# Side-chain swaps in a minibinder against a thioredoxin-like fold domain-containing protein

Target, a thioredoxin-like fold domain-containing protein: MSEESEKYEIIMLTQDGCGHCANAKNILKEKIDSGKIIVMDVIKDNQALDLANKYNVRGVPAIILKDKVTQLTESCELSLDGSKIVCKDKEVKL

Starting binder: NNNGYSERELQTYHDIRFEYAMFLRRLEQMPGITVAQIIARGEKELEEIIEEYREYLSERMIKRLRRSGREILDLALKSFAAQ

Folding the sequences together gives this model.
Amino acid sequence: MSEESEKYEIIMLTQDGCGHCANAKNILKEKIDSGKIIVMDVIKDNQALDLANKYNVRGVPAIILKDKVTQLTESCELSLDGSKIVCKDKEVKL
Amino acid sequence: NNNGYSERELQTYHDIRFEYAMFLRRLEQMPGITVAQIIARGEKELEEIIEEYREYLSERMIKRLRRSGREILDLALKSFAAQ
């Protein structure tokens, strides 16, 4: 586990019934259960919809990554094996 | 199995619902927007989104999308009324 990810607040936007979201939740179960990754549903939760609109999220599962120090926030993708978060100009190890 | 739906068709179903929910959320946040406008513009937008992805959708899925869209619109209207 990389200490790199502890610099960030991590939200995973999901949609109930989505197979890719279910797979991501299974891969990330320990981090979700421990509170390291917060899961929100984009159909059921207006806050998740507001995040999706603000950061131009085009599909789920998606990652909202917020730097705890700078507060800079961006949307990113989860790698297929769940080992890292892939953003436009950086990767964050989980 | 996915009740005979392809993986792509199921993904398109979820993508359309997400896009529609996001549209309705932006719409209800517009200054001066009314319930009647949310309904009319929401119903039009859902049909436009469905048409954009029609080549990936069976008629059975389109009917399911319209039913789901009414449910999503109802959720948006409840949220709008609570503001």

All structures here are computed, and every effect on binding is predicted from them rather than measured.

## R67K

Binder R67 sits on helix 3 and has no lasting contact with the target. Lysine, placed here in the starting design, leaves predicted binding about where it was.

K67 makes no lasting contact either, and it keeps the positive charge, so the target probably sees little difference. The starting sequence remains our working design, the best so far and the base for the next swap.

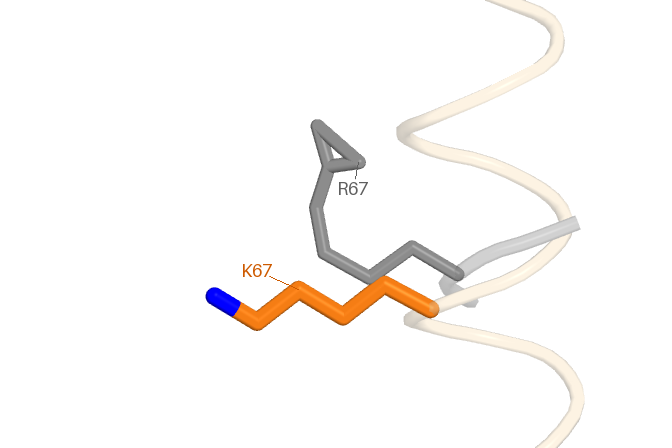
R67K, with the old side chain gray and the new one orange; target residues, blue in close-ups, are too distant to appear here. The close-ups each come from a single predicted structure, whose polar contacts are dashed; the discussion ignores those that don't recur across predictions.

## Q29W

Binder Q29, on helix 1, hydrogen-bonds to target D50. Swapping in tryptophan is predicted to give a far weaker binder.

W29 only grazes D50. Binder M22 gains contact with target L49 but loses its backbone hydrogen bond to target N53, and binder R17 leaves target I43. The bulky ring probably both removes a useful polar contact and shifts the helix. We keep Q29.

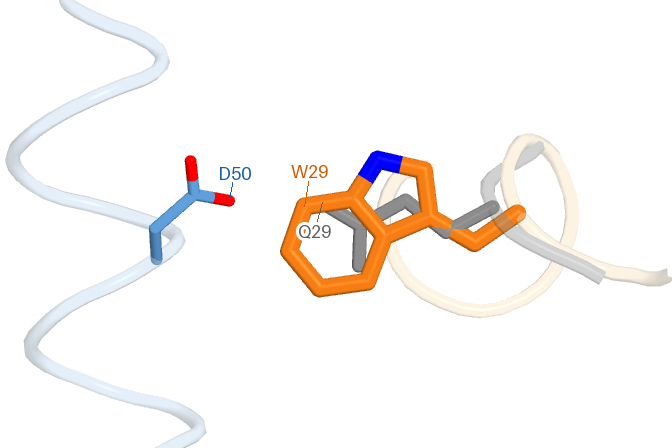
Q29W beside target D50.

## R25P

Binder R25, on helix 1, lies against target N46 and L49 and forms a salt bridge with D50. With proline here, the prediction is greatly reduced binding.

The variant cannot be placed reliably on the target, so its contacts are unknown. Proline has neither a charge to pair with D50 nor the backbone NH that a helix needs, and both losses may matter. R25 stays.

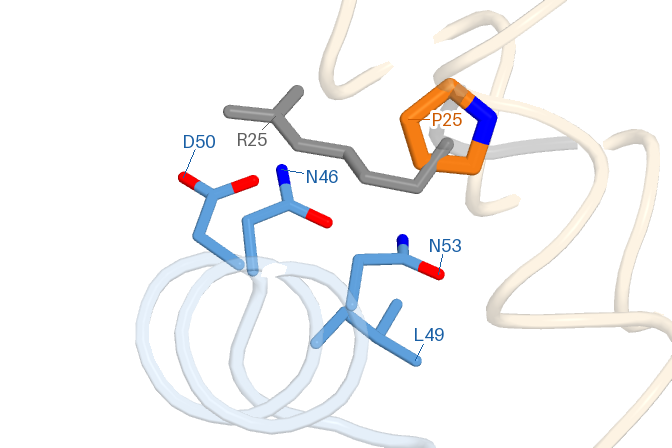
R25P laid onto the earlier design's pose, with target N46, L49, D50 and N53.

## H14Y

Binder H14, on helix 1, rests against the target loop residues Q15, G17 and C18. Its backbone hydrogen-bonds to Q15, and it also bonds to the backbone of G17. Tyrosine here brings a large predicted improvement.

Y14 keeps all these contacts, while binder R17 now touches target Q15 and hydrogen-bonds to it. The larger aromatic ring plausibly covers the loop better, since glycine leaves the backbone accessible, and it may help position R17 one turn along the helix. H14Y enters the working design.

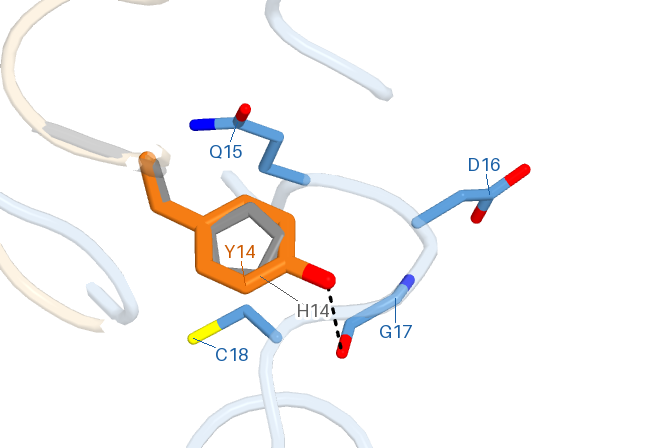
H14Y with target Q15, D16, G17 and C18.

## R25M

This variant puts methionine in place of binder R25, the partner of target N46, L49 and D50. Binding is estimated to fall sharply.

M25 touches target L49 and N53, but the salt bridge and the N46 contact are gone. Binder F18 and M22 pick up L49, while F18 loses target V60, M22 loses its backbone bond to N53, and binder R26 no longer lies against N53. A long hydrophobic chain apparently cannot replace the charge pair, which may hold the helix in register. The swap is dropped.

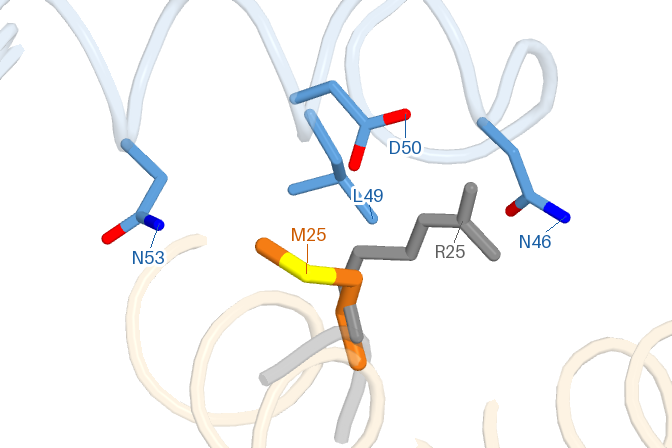
R25M with target N46, L49, D50 and N53.

## R17F

Binder R17, on helix 1, now hydrogen-bonds to target Q15 and lies along Q15 and I43. If phenylalanine is introduced, binding is expected to weaken greatly.

No dependable bound arrangement emerges. A rigid, uncharged ring may fit poorly where a flexible, charged chain lay, and it cannot supply the hydrogen bond. We keep R17.

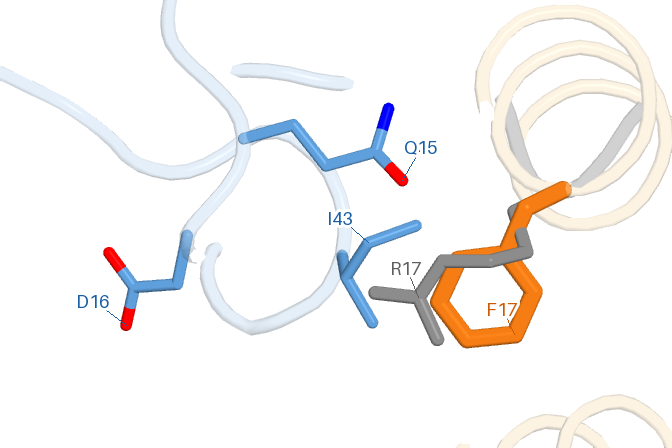
R17F laid onto the earlier design's pose, with target Q15, D16 and I43.

## R66E

Binder R66, on helix 3, makes no persistent contact with the target. Glutamate, placed here in the working design, leaves computed binding essentially unmoved.

E66 also stays clear of the target, which probably explains why even a charge reversal is tolerated. The swap is not carried forward.

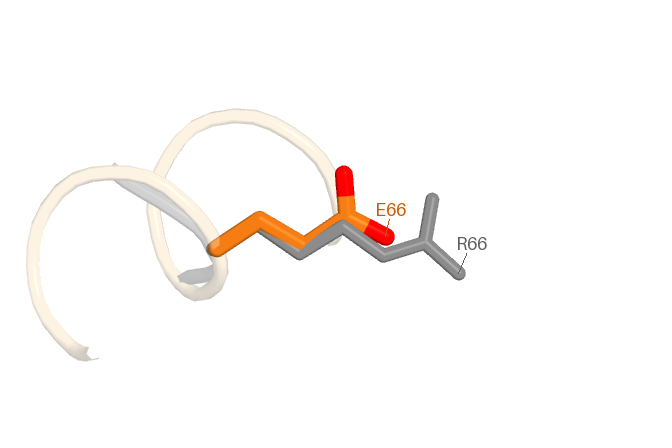
R66E, with no target residue near enough to draw.

## I72M

Binder I72 reaches from helix 3 to rest on target I43. Swapping in methionine leaves a weaker binder by prediction.

M72 hardly meets I43, and binder R17 stops lying against target Q15. Both side chains are hydrophobic, so shape is the likely issue: branched isoleucine may offer a firmer surface than flexible methionine. I72 stays.

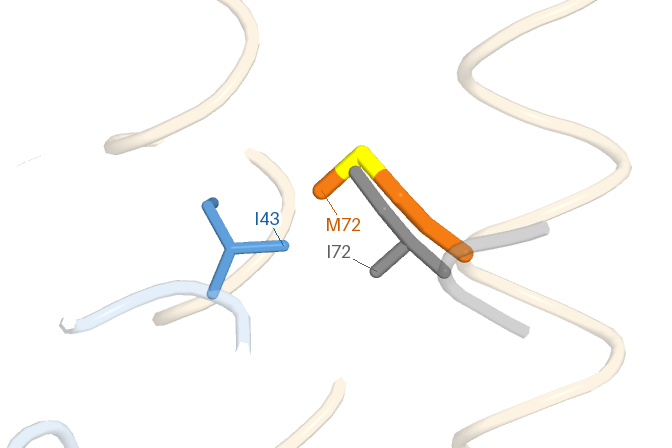
I72M beside target I43.

## I72P

Now consider proline in place of binder I72, the helix 3 contact with target I43. The predicted call is a large loss of binding.

The modelled complex is too uncertain to give contacts. Proline probably distorts helix 3, in addition to removing the side chain that fits I43. The working design is unchanged.

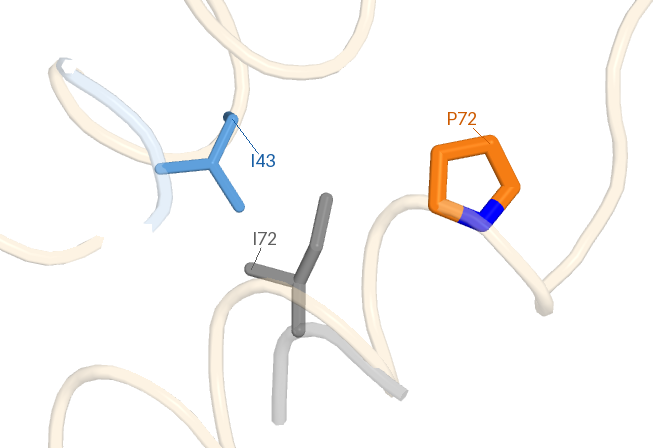
I72P laid onto the earlier design's pose, with target I43.

## A21V

Binder A21, on helix 1, sets its methyl group against target L49. Valine here is a probable impairment, and the predicted loss is large.

The binder finds no trustworthy position on the target. The space may be too tight for anything much larger than alanine, and valine is also less comfortable in a helix. We keep A21.

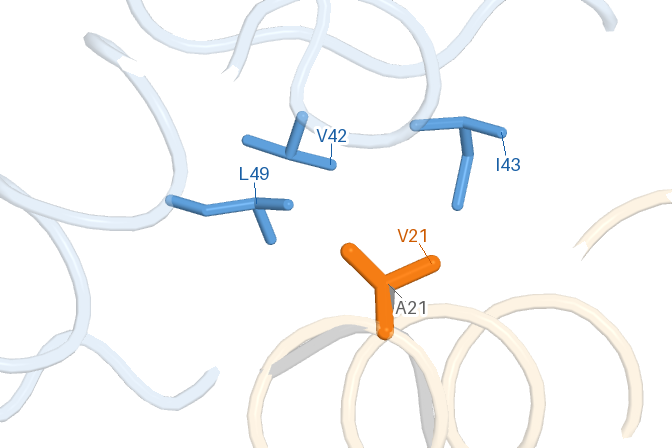
A21V laid onto the earlier design's pose, with target V42, I43 and L49.

## Y14R

Arginine replaces binder Y14, which covers target Q15, G17 and C18 and hydrogen-bonds to the first two. The computed estimate is strongly diminished binding.

R14 retains both hydrogen bonds and still touches Q15 and C18, but it no longer rests on G17. Binder R17 also loses its packing against target Q15. Hydrogen bonds alone therefore seem insufficient, and the loop probably favors tyrosine's broad, flat ring. Y14 stays.

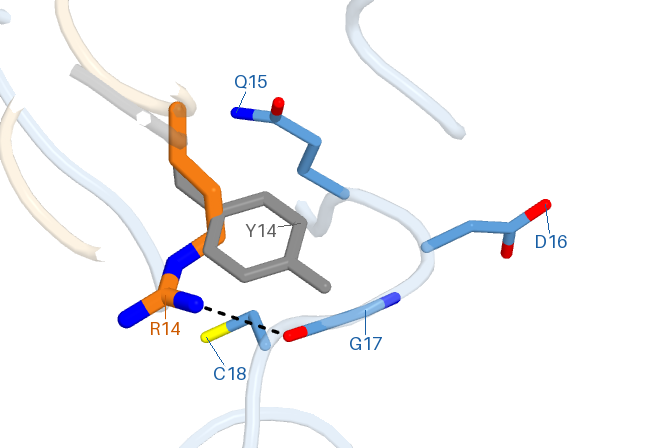
Y14R with target Q15, D16, G17 and C18.

## R25I

Binder R25 pairs with target D50 and leans on N46 and L49. If isoleucine takes its place, binding is predicted to become far weaker.

There is no reliable complex to inspect. Proline, methionine and isoleucine differ widely in shape, yet all lack the positive charge, so the lost salt bridge is the simplest shared explanation. We keep R25.

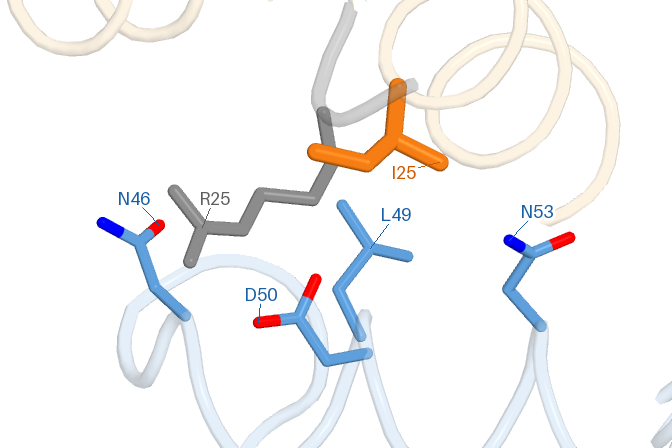
R25I with target N46, L49, D50 and N53.

## R17H

Binder R17 spans target Q15 and I43, with a hydrogen bond to Q15. Histidine, placed here in the working design, shifts predicted binding sharply for the worse.

H17 only brushes these two residues. Like phenylalanine, it is a rigid ring, and it is mostly uncharged at neutral pH, so either shape or charge could be responsible. The swap is dropped.

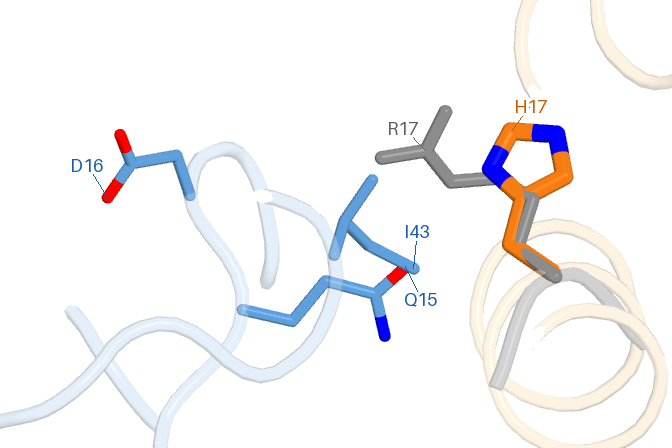
R17H with target Q15, D16 and I43.

## A21L

Binder A21 touches only target L49. Swapping in leucine is expected to make a much weaker binder.

L21 reaches target I43 as well as L49. However, binder R17 and I72 both lose I43, and R17 no longer lies against target Q15. Leucine seems to act as a wedge, gaining a contact at its neighbors' expense. Together with valine, it suggests that this position needs to be small. A21 stays.

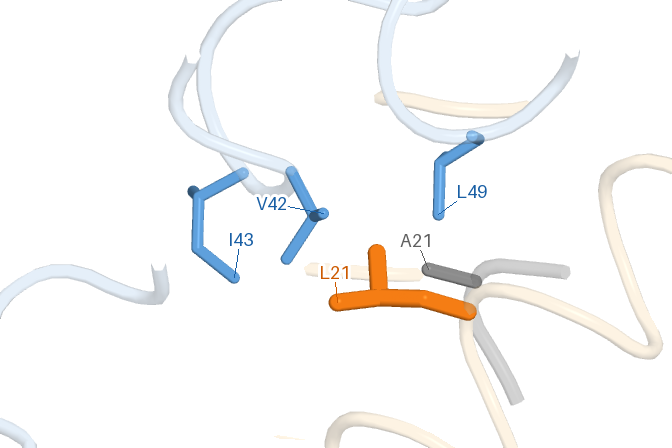
A21L with target V42, I43 and L49.

## R17K

Next, lysine replaces binder R17, which bonds to target Q15 and rests on Q15 and I43. The predicted call is about the same binding.

K17 makes only glancing contact with those residues, much as histidine does, so contacts do not explain the different outcomes. What lysine shares with arginine is a flexible chain and a positive charge, and these may matter more than the exact interactions. The working design keeps R17.

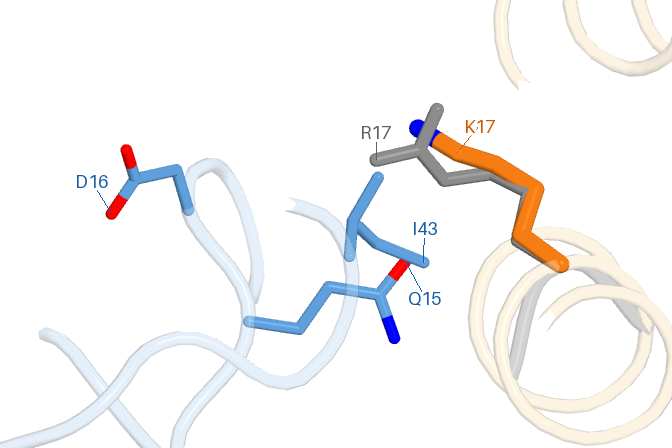
R17K with target Q15, D16 and I43.

## F18L

Binder F18, on helix 1, sits against target V42, A52 and the loop formed by V57, R58, G59 and V60. Leucine here is a probable improvement in computed binding.

L18 keeps V42, V57, R58 and G59 but gives up A52 and V60. Binder Y14 gains a hydrogen bond to the backbone of target C18, while binder R17 loses its packing on target Q15. The smaller hydrophobic side chain may let the helix settle in a way that benefits Y14, so touching more residues need not mean a better fit. F18L joins H14Y in the working design.

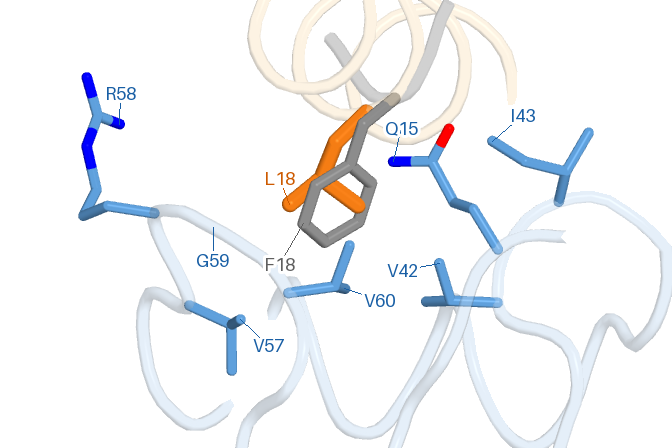
F18L with target Q15, V42, I43, V57, R58, G59 and V60.

## M22K

Binder M22, on helix 1, contacts target A52 and N53, and its backbone hydrogen-bonds to N53. With lysine here, estimated binding hardly changes.

K22 preserves these contacts and adds a hydrogen bond to the backbone of target V57. Its hydrocarbon stem probably stands in for methionine, while the new bond may only repay the cost of drawing a charged group partly out of water. We keep M22.

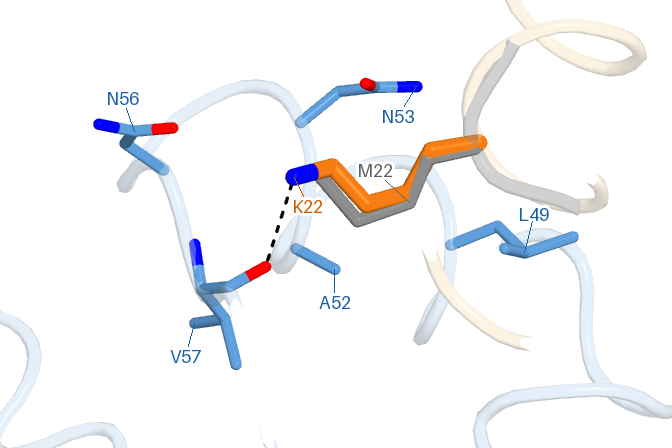
M22K with target L49, A52, N53, N56 and V57.

## The resulting design

The best design overall carries H14Y and F18L. It is predicted to bind far better than the starting binder, and its interface is modelled with confidence.

Final sequence: NNNGYSERELQTYYDIRLEYAMFLRRLEQMPGITVAQIIARGEKELEEIIEEYREYLSERMIKRLRRSGREILDLALKSFAAQ

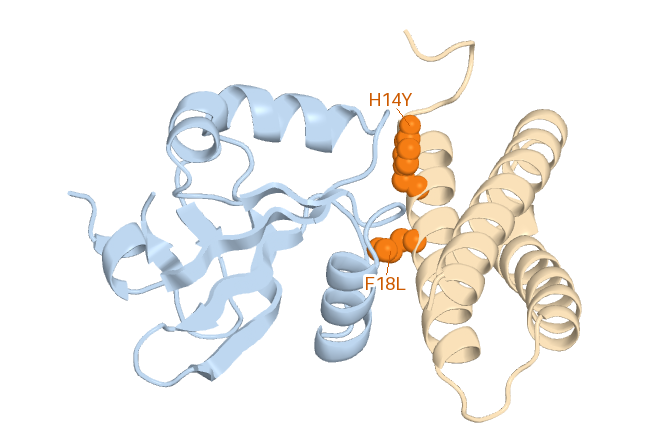
The whole final complex, with the target pale blue, the binder pale orange and the changed side chains, Y14 and L18, as orange spheres.

## What this target wants from a binder

The predictions favor an interface carried mainly by binder helix 1. At position 14, tyrosine does much better than histidine or arginine, covering target Q15, G17 and C18 and hydrogen-bonding to that loop. At position 18, leucine is preferred to the larger phenylalanine against target V42 and V57 to G59. Position 21, facing target L49, favors a side chain as small as alanine.

Polar residues flank these contacts. Binder position 17 favors a flexible, positive side chain, either arginine or lysine, near target Q15 and I43. Target D50 is best served by a salt bridge from binder R25 and a hydrogen bond from binder Q29. Position 22 accepts methionine or lysine beside target A52 and N53. On helix 3, isoleucine is favored at position 72, against target I43. Binder R26 and S79 hydrogen-bond to target N53 and N46 respectively, but no variant tests their importance.

The predictions argue against rings at binder position 17, added bulk at 21, uncharged replacements at 25, tryptophan at 29, methionine at 72, and proline at either helical site tried. Swaps at 66 and 67, which do not engage the target, offer no predicted gain.